# Designing a nanobody against a periplasmic mercuric transport protein

The target was the periplasmic component of a mercuric transport protein from Betaproteobacteria, belonging to a family involved in bacterial mercury resistance. The binder was a 115-residue nanobody.

Target sequence: MRNILMIAATNLWVSVALAGAPQTVTLDVKNMYCDLCPVTVRKSLEHVPGVAEAKVDFAQKTATVKFDPDRATAAVLVKATTDAGFPSAVHK

Starting nanobody: QVQLVESGGGLVQAGGSLRLSCAASGFTGSPALTAWYRQAPGKEREWVAAIIFIDDETKYADSVKGRFTISRDNAKNTVYLQMNSLKPEDTAVYYCYVPGYGEYWGQGTQVTVSA

This is the structural model for those sequences.
């Protein structure tokens, strides 16, 4: 019976219930000057573990990323595009 | 400082082959792609081929598909353009291009295809 209290401690089941709900972030992406640049930005984000989907809007210079918050963070996504040569920042 | 150095251009008869090289240095991160462009006399610069480094996906302009092959050697930071079955219409200055970190162009290498 004390082992049930340790499971009800708590953080894990609350986290798991939320982990079925991916998060979405929009990045403002710099240096997307070429027709192939959006493809490269998208692929750099898709290679991050925990990313389910990345959509790049070339006209708006944005990337919208759906991801598992237990496996990825906005900071890791920003680093991924930056390391590929496309500095970014979270929109707003 | 970033440098892109093309080599391998020259004069060749129609039906012949050339291999261009683009050696890259001075990048602080990993470039995401390299593309080849060309500019023929009196024409605007046009895209020829690209390789995306994350997965080595290659892309070609319709005018060169089946004749040109882009590849790379990661250990040498060098991208190649193998040009086969060359036509007089392929005569141009060929440039390598790296986006990201800025826009970087090589100095160009002349390719001349005689009939």
């Amino acid at each position: 019976m004390r082992n049930i209290l340790m499971i009800a401690a708590t953080n894990l089941w609350v986290s798991v219930a939320l982990a079925g709900a991916p998060q979405t972030v929009t990045l403002d992406v710099k240096n997307m000057y070429c027709d192939l640049c959006p493809v490269t930005v998208r692929k750099s984000l898709e290679h991050v573990p925990g990313v389910a989907e990345a959509k790049v809007d070339f006209a708006q210079k944005t990337a919208t990323v759906k991801f598992d918050p237990d496996r990825a963070t906005a900071a890791v996504l920003v680093k991924a595009t930056t390391d590929a040569g496309f500095p970014s920042a979270v929109h707003k | 400082q970033v440098q892109l150095v093309e080599s391998g251009g020259g004069l060749v008869q129609a039906g012949g082959s050339l291999r261009l090289s683009c050696a890259a240095s001075g990048f602080t991160g990993s470039p995401a792609l390299t593309a080849w462009y060309r500019q023929a006399p009196g024409k605007e610069r046009e895209w020829v081929a690209a390789i995306i480094f994350i997965d080595d996906e290659t892309k070609y302009a319709d005018s060169v598909k089946g004749r040109f092959t882009i590849s790379r050697d990661n250990a040498k930071n060098t991208v190649y353009l193998q040009m086969n079955s060359l036509k007089p219409e392929d005569t141009a200055v060929y440039y390598c291009y790296v986006p990201g970190y800025g826009e970087y162009w090589g100095q160009g290498t002349q390719v001349t295809v005689s009939a």

The site on the target comprised a helical stretch from Leu36 to His47, a second helical patch from Thr82 to Ala84, and loop residues Asn31, Tyr33, Cys34 and Gly85 to Pro87. Numbering runs sequentially along each chain and follows no antibody scheme.

All structures and outcomes described here were computed, and none was measured. Each round edited the current lead, initially the starting nanobody, and was judged against it.

## 1. Asp55→Tyr

The binder edit Asp55→Tyr ranked far worse. In CDR2, Asp55 had packed against target Lys43 and formed a salt bridge with it, whereas the variant had no reliably predicted binding mode. Tyrosine is bulkier and uncharged, so the loss of the ion pair was a likely cause.

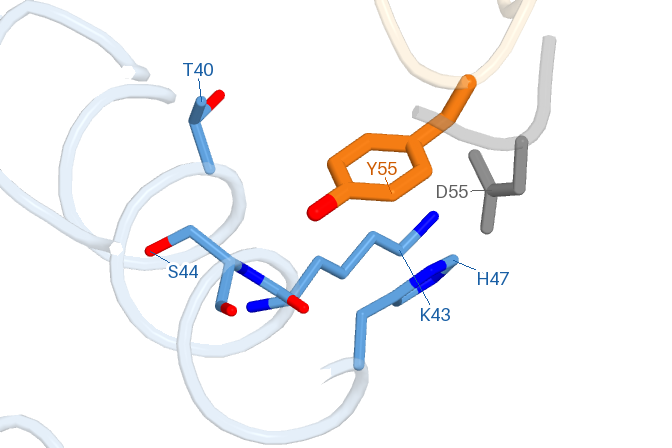
Asp55→Tyr is shown near target Thr40, Lys43, Ser44 and His47, with the old side chain gray, the new one orange and target residues blue. Each close-up shows one of several predicted models, with close polar atoms joined by dashes; the discussion ignores those that don't recur across predictions.

## 2. Ile54→Arg

Ile54→Arg, also in CDR2, was computed to be strongly unfavorable. The isoleucine had rested on target Lys43 and His47, and with arginine the complex could not be modelled with confidence. Lysine offers a hydrocarbon stem for nonpolar packing but ends in a positive charge, which may have repelled the arginine.

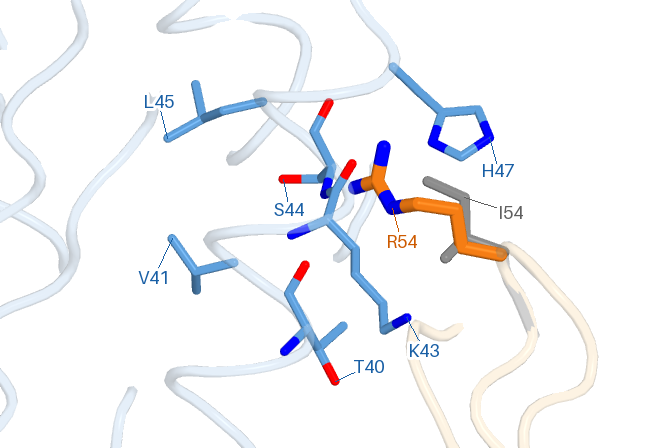
Ile54→Arg is shown near target Lys43, Ser44 and His47, with the variant laid onto the earlier design's pose.

## 3. Ile54→Leu and Glu103→Asp

Together, Ile54→Leu and Glu103→Asp ranked worse. The lead had Ile54 against target Lys43 and His47, and Glu103 of CDR3 against target Tyr33; the variant's placement was uncertain. Both edits preserved chemical character, but leucine branches at a different carbon and aspartate has a shorter reach. Either change of shape could have been responsible.

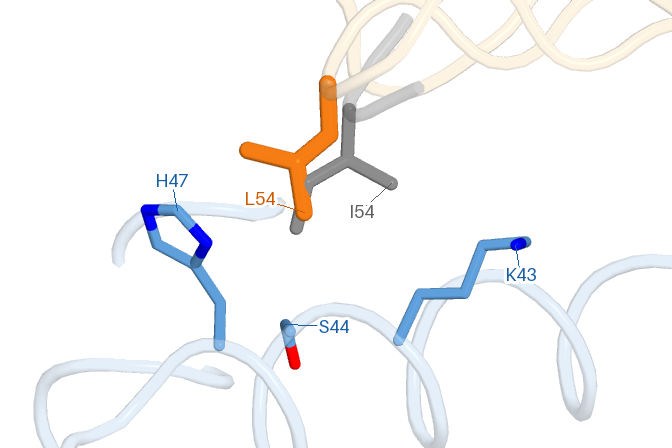
Ile54→Leu is shown beside target Lys43, Ser44 and His47.

## 4. Gly29→Leu and Tyr101→Arg

The pairing of Gly29→Leu in CDR1 with Tyr101→Arg in CDR3 was computed to be unfavorable. Gly29 had grazed target Asp83, while leucine made no consistent contact. Tyr101 had hydrogen-bonded to the backbone of target Asp83, packed on Gly85 and shared a backbone-to-backbone hydrogen bond with it. Arginine only brushed target Asn31 and Gly85.

Binder Pro31 gained packing on Asp83, but binder Ala32 lost its contacts with target Thr40 and Ala84. The loosened CDR3 was a plausible cause, although the two edits could not be separated.

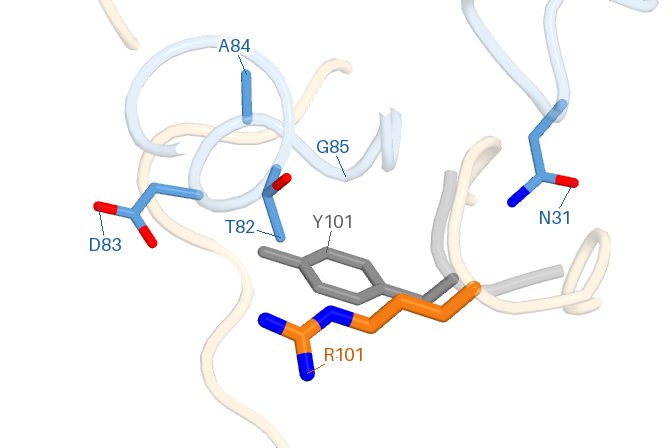
Tyr101→Arg is shown with target Asn31 and Thr82 through Gly85.

## 5. Asp55→Val and Tyr101→Arg

A variant carrying Asp55→Val and Tyr101→Arg ranked far worse. No dependable complex emerged to replace the lead's salt bridge to target Lys43 and its hydrogen bonds to target Asp83 and Gly85. Valine cannot form an ion pair, and arginine lacks tyrosine's ring, so both ends of the interface may have suffered.

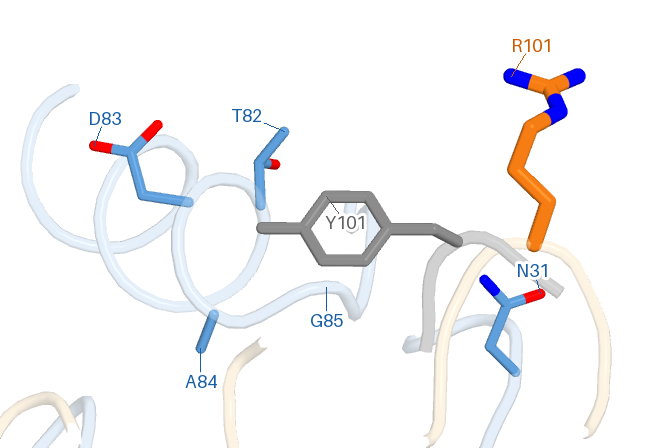
Tyr101→Arg is shown among target Asn31, Thr82, Asp83, Ala84 and Gly85.

## 6. Ile54→Asn

With Ile54→Asn, the design ranked far worse. The packing against target Lys43 and His47 gave way to an unresolved binding mode. Asparagine is neutral, so charge repulsion could not explain every result at this position. A need for nonpolar surface of the right shape fitted the arginine, leucine and asparagine variants alike.

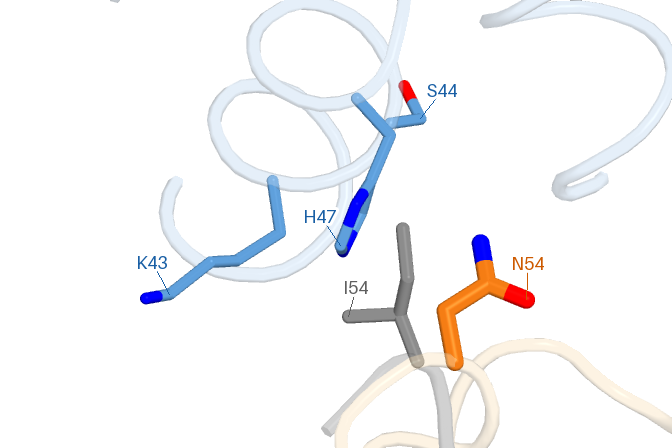
Ile54→Asn is shown next to target Lys43, Ser44 and His47.

## 7. Ile52→Pro

The computed effect of Ile52→Pro was highly unfavorable. This CDR2 isoleucine had lain against target Val39 and Lys43, and the proline variant could not be placed reliably. Proline has less reach, restricts the backbone and lacks an amide hydrogen, so it may have disturbed both the packing and the loop itself.

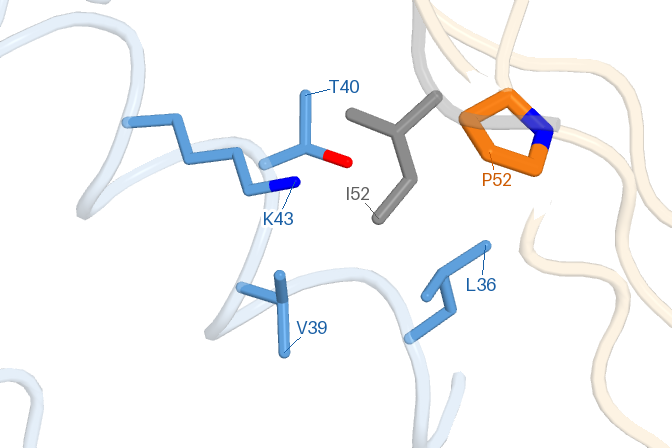
Ile52→Pro is shown facing target Leu36, Val39, Thr40 and Lys43.

## 8. Ile52→Thr

Ile52→Thr ranked far worse than the current lead. Where isoleucine had covered target Val39 and Lys43, threonine yielded no trustworthy arrangement. It retains the branching of isoleucine but is smaller and more polar. Taken with the proline result, this suggested that the helix surface needed a sizeable hydrophobic partner.

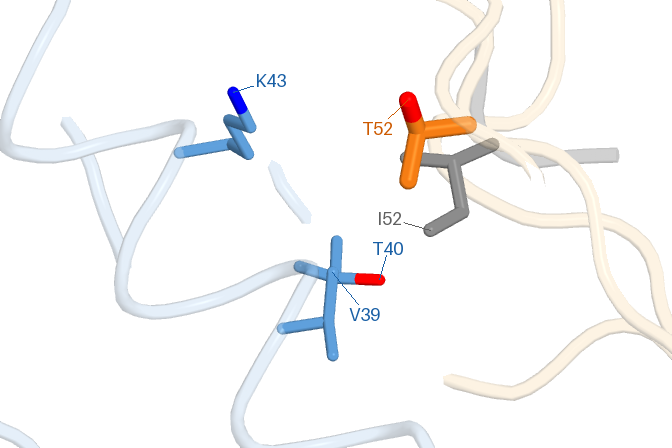
Ile52→Thr is shown facing target Val39, Thr40 and Lys43.

## 9. Asp55→Asn

Asp55→Asn was computed to be very unfavorable. The prediction no longer settled on a complex once the salt bridge to target Lys43 was unavailable. Because asparagine nearly matches aspartate in size and shape, this round gave the clearest indication that the negative charge itself mattered.

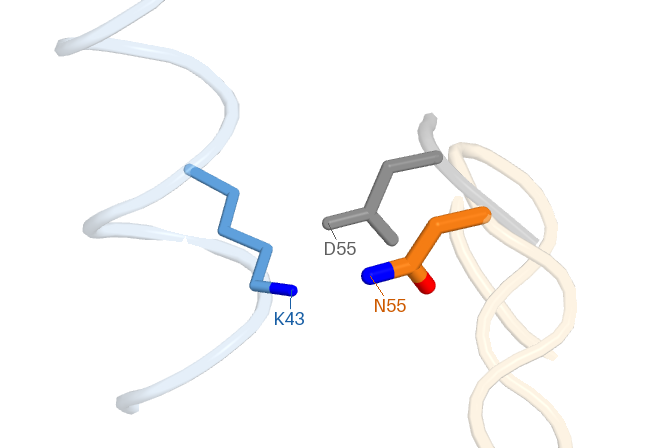
Asp55→Asn is shown beside target Lys43.

## 10. Ala32→Lys

The CDR1 edit Ala32→Lys ranked better, and the variant became the current lead. Alanine had packed on target Thr40 and Ala84, while lysine retained only Ala84. The contacts did not explain the gain. A flexible, charged side chain may have suited the surroundings, but no new salt bridge appeared.

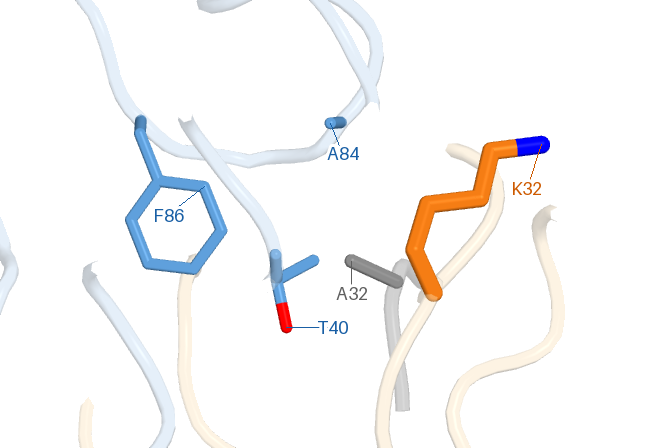
Ala32→Lys is shown near target Thr40, Ala84 and Phe86.

## 11. Glu57→Gln and Tyr101→Asn

Combining Glu57→Gln with Tyr101→Asn produced a design that ranked far worse. Glu57 of CDR2 had formed its own salt bridge with target Lys43. In this lead, Tyr101 hydrogen-bonded to the backbone of target Asp83 and packed on Ala84 and Gly85. The variant had no credible binding mode, and the removal of either the charge or the ring could have accounted for that.

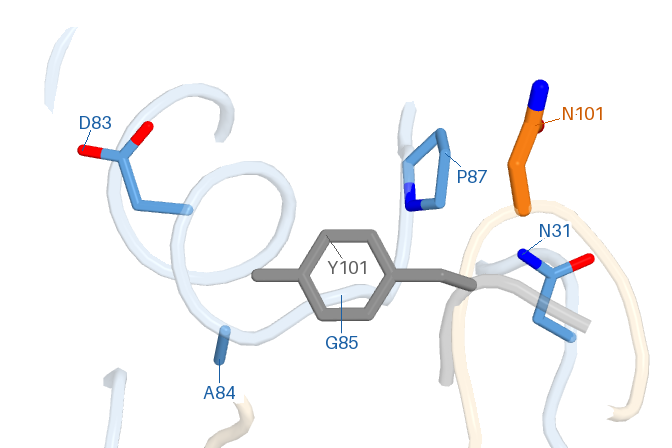
Tyr101→Asn is shown with target Asn31, Asp83, Ala84, Gly85 and Pro87.

## 12. Asp55→Arg

Asp55→Arg ranked far worse. It put a positive charge where aspartate had paired with target Lys43, and the binder's position became uncertain. Repulsion may have contributed, but the simplest explanation was the one shared with tyrosine, valine and asparagine: none supplied a carboxylate.

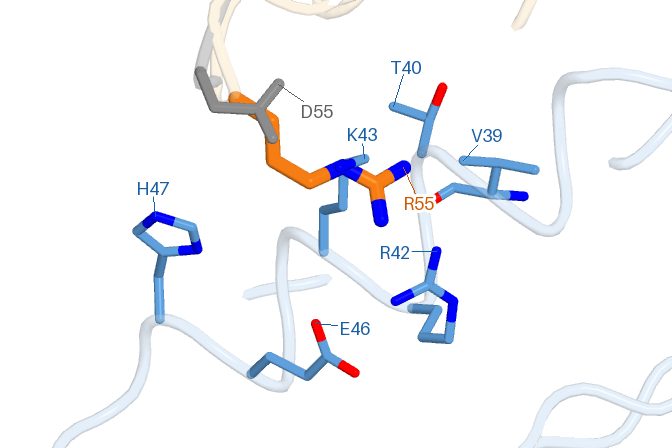
Asp55→Arg is shown near target Arg42, Lys43, Glu46 and His47, with the variant laid onto the earlier design's pose.

## 13. Lys32→Tyr

Lys32→Tyr was computed to be unfavorable, so lysine stayed. Tyrosine kept the contact with target Ala84 and added Thr40 and Ser44, while binder Lys59 lost its packing on target Leu36. The rigid ring may have shifted the binder slightly. As in the comparison with alanine, touching more of the target from this position did not mean a better rank.

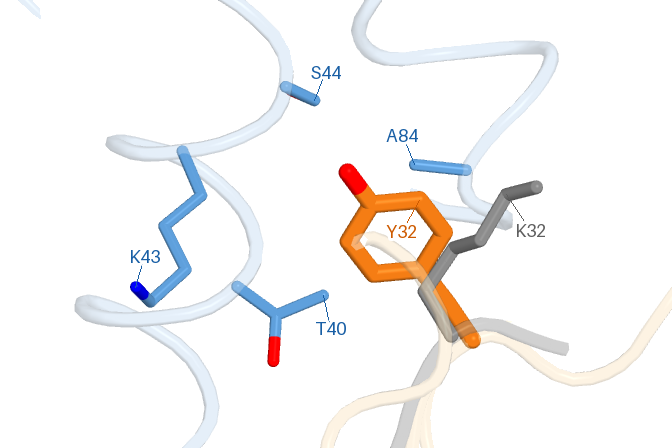
Lys32→Tyr is shown near target Thr40, Lys43, Ser44 and Ala84.

## 14. Gly100→Asn

In CDR3, Gly100→Asn was computed to be favorable and was carried forward with Lys32. Glycine had lightly touched target Asn31, Gly85 and Phe86, and asparagine made similarly marginal contact with Ala84 and Gly85.

The larger changes involved its neighbours. Binder Pro99 exchanged target Cys34 for Phe86. Binder Tyr101 moved its hydrogen bond from the backbone of target Asp83 to that of Thr82, left Ala84 and gained packing on Pro87. Replacing the flexible glycine probably helped by reseating the loop.

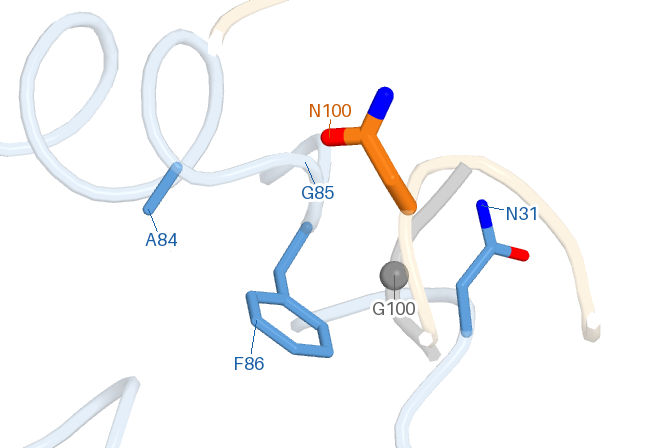
Gly100→Asn is shown beside target Asn31, Ala84, Gly85 and Phe86.

## 15. Leu33→Phe and Tyr97→Phe

The double edit Leu33→Phe and Tyr97→Phe ranked far worse. Leu33 of CDR1 had packed on target Leu36, and Tyr97 of CDR3 on target Cys34; the variant gave no dependable structure of the complex. Crowding at position 33 or the missing hydroxyl at position 97 might have been the cause, but neither was tested alone.

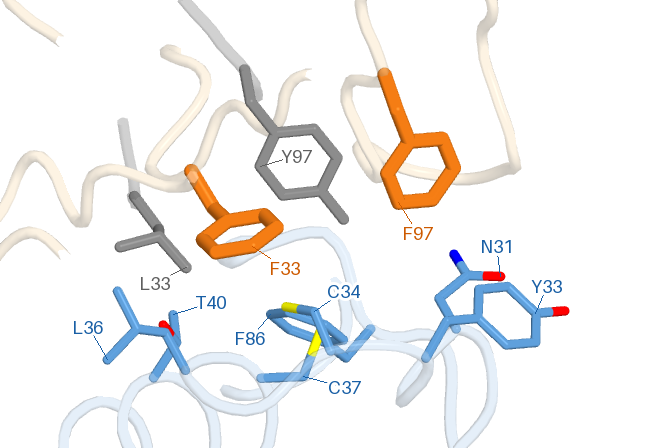
Leu33→Phe and Tyr97→Phe are shown near target Tyr33, Cys34, Leu36 and Cys37.

## 16. Tyr101→Phe and Gly102→Arg

Tyr101→Phe with Gly102→Arg ranked better, and both edits were retained. Phenylalanine gave up the hydrogen bond to the backbone of target Thr82, but preserved the packing on Thr82, Gly85 and Pro87 and the backbone pairing with Gly85. Its own backbone gained a hydrogen bond to target Asn31. Gly102 had skimmed target Asn31 and Tyr33, and arginine skimmed only Tyr33.

The hydroxyl therefore appeared dispensable in this setting. The gain could have come from either edit, including an effect of the second glycine replacement on loop shape.

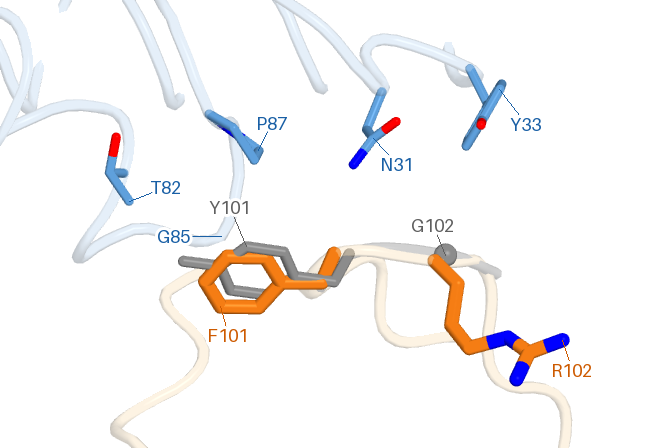
Tyr101→Phe and Gly102→Arg are shown with target Asn31, Tyr33, Thr82, Gly85 and Pro87.

## The final design

The best design overall carried Ala32→Lys, Gly100→Asn, Tyr101→Phe and Gly102→Arg. It ranked far better than the starting nanobody, and its interface was predicted with confidence.

Final nanobody: QVQLVESGGGLVQAGGSLRLSCAASGFTGSPKLTAWYRQAPGKEREWVAAIIFIDDETKYADSVKGRFTISRDNAKNTVYLQMNSLKPEDTAVYYCYVPNFREYWGQGTQVTVSA

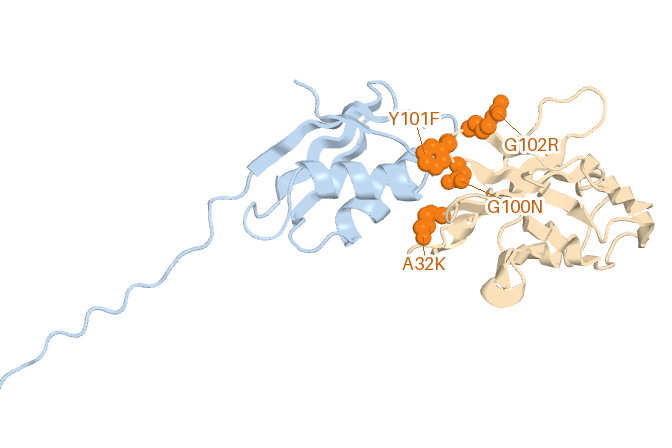
The whole final complex is shown with the target pale blue, the binder pale orange and the side chains that differ from the start as orange spheres.

## What the target wants from a binder

The predictions favored a CDR2 built around target Lys43, with binder Asp55 and Glu57 supplying negative charge and Ile52 and Ile54 covering the helix from Val39 to His47. Neutral or positive residues at 55, and polar or proline substitutes for the isoleucines, were disfavored. The case for Glu57 was less direct, since it was never edited alone.

At target Thr82 to Pro87, the predictions favored an aromatic ring at binder position 101 with backbone hydrogen bonding to Gly85, flanked by Asn100 and Arg102. Variants with arginine or asparagine at 101 ranked worse, though always alongside another edit. At binder position 32, next to target Ala84, lysine was preferred to alanine or tyrosine.

Packing completed the modelled interface: binder Leu33, Lys59 and framework Trp47 met target Leu36, Tyr97 met Cys34, Pro99 met Cys37 and Phe86, and Glu103 met Tyr33. Even conservative edits in this group appeared only in variants that ranked worse, so the predictions favored preserving it and CDR2 while refining position 32 and the CDR3 residues from 100 to 102.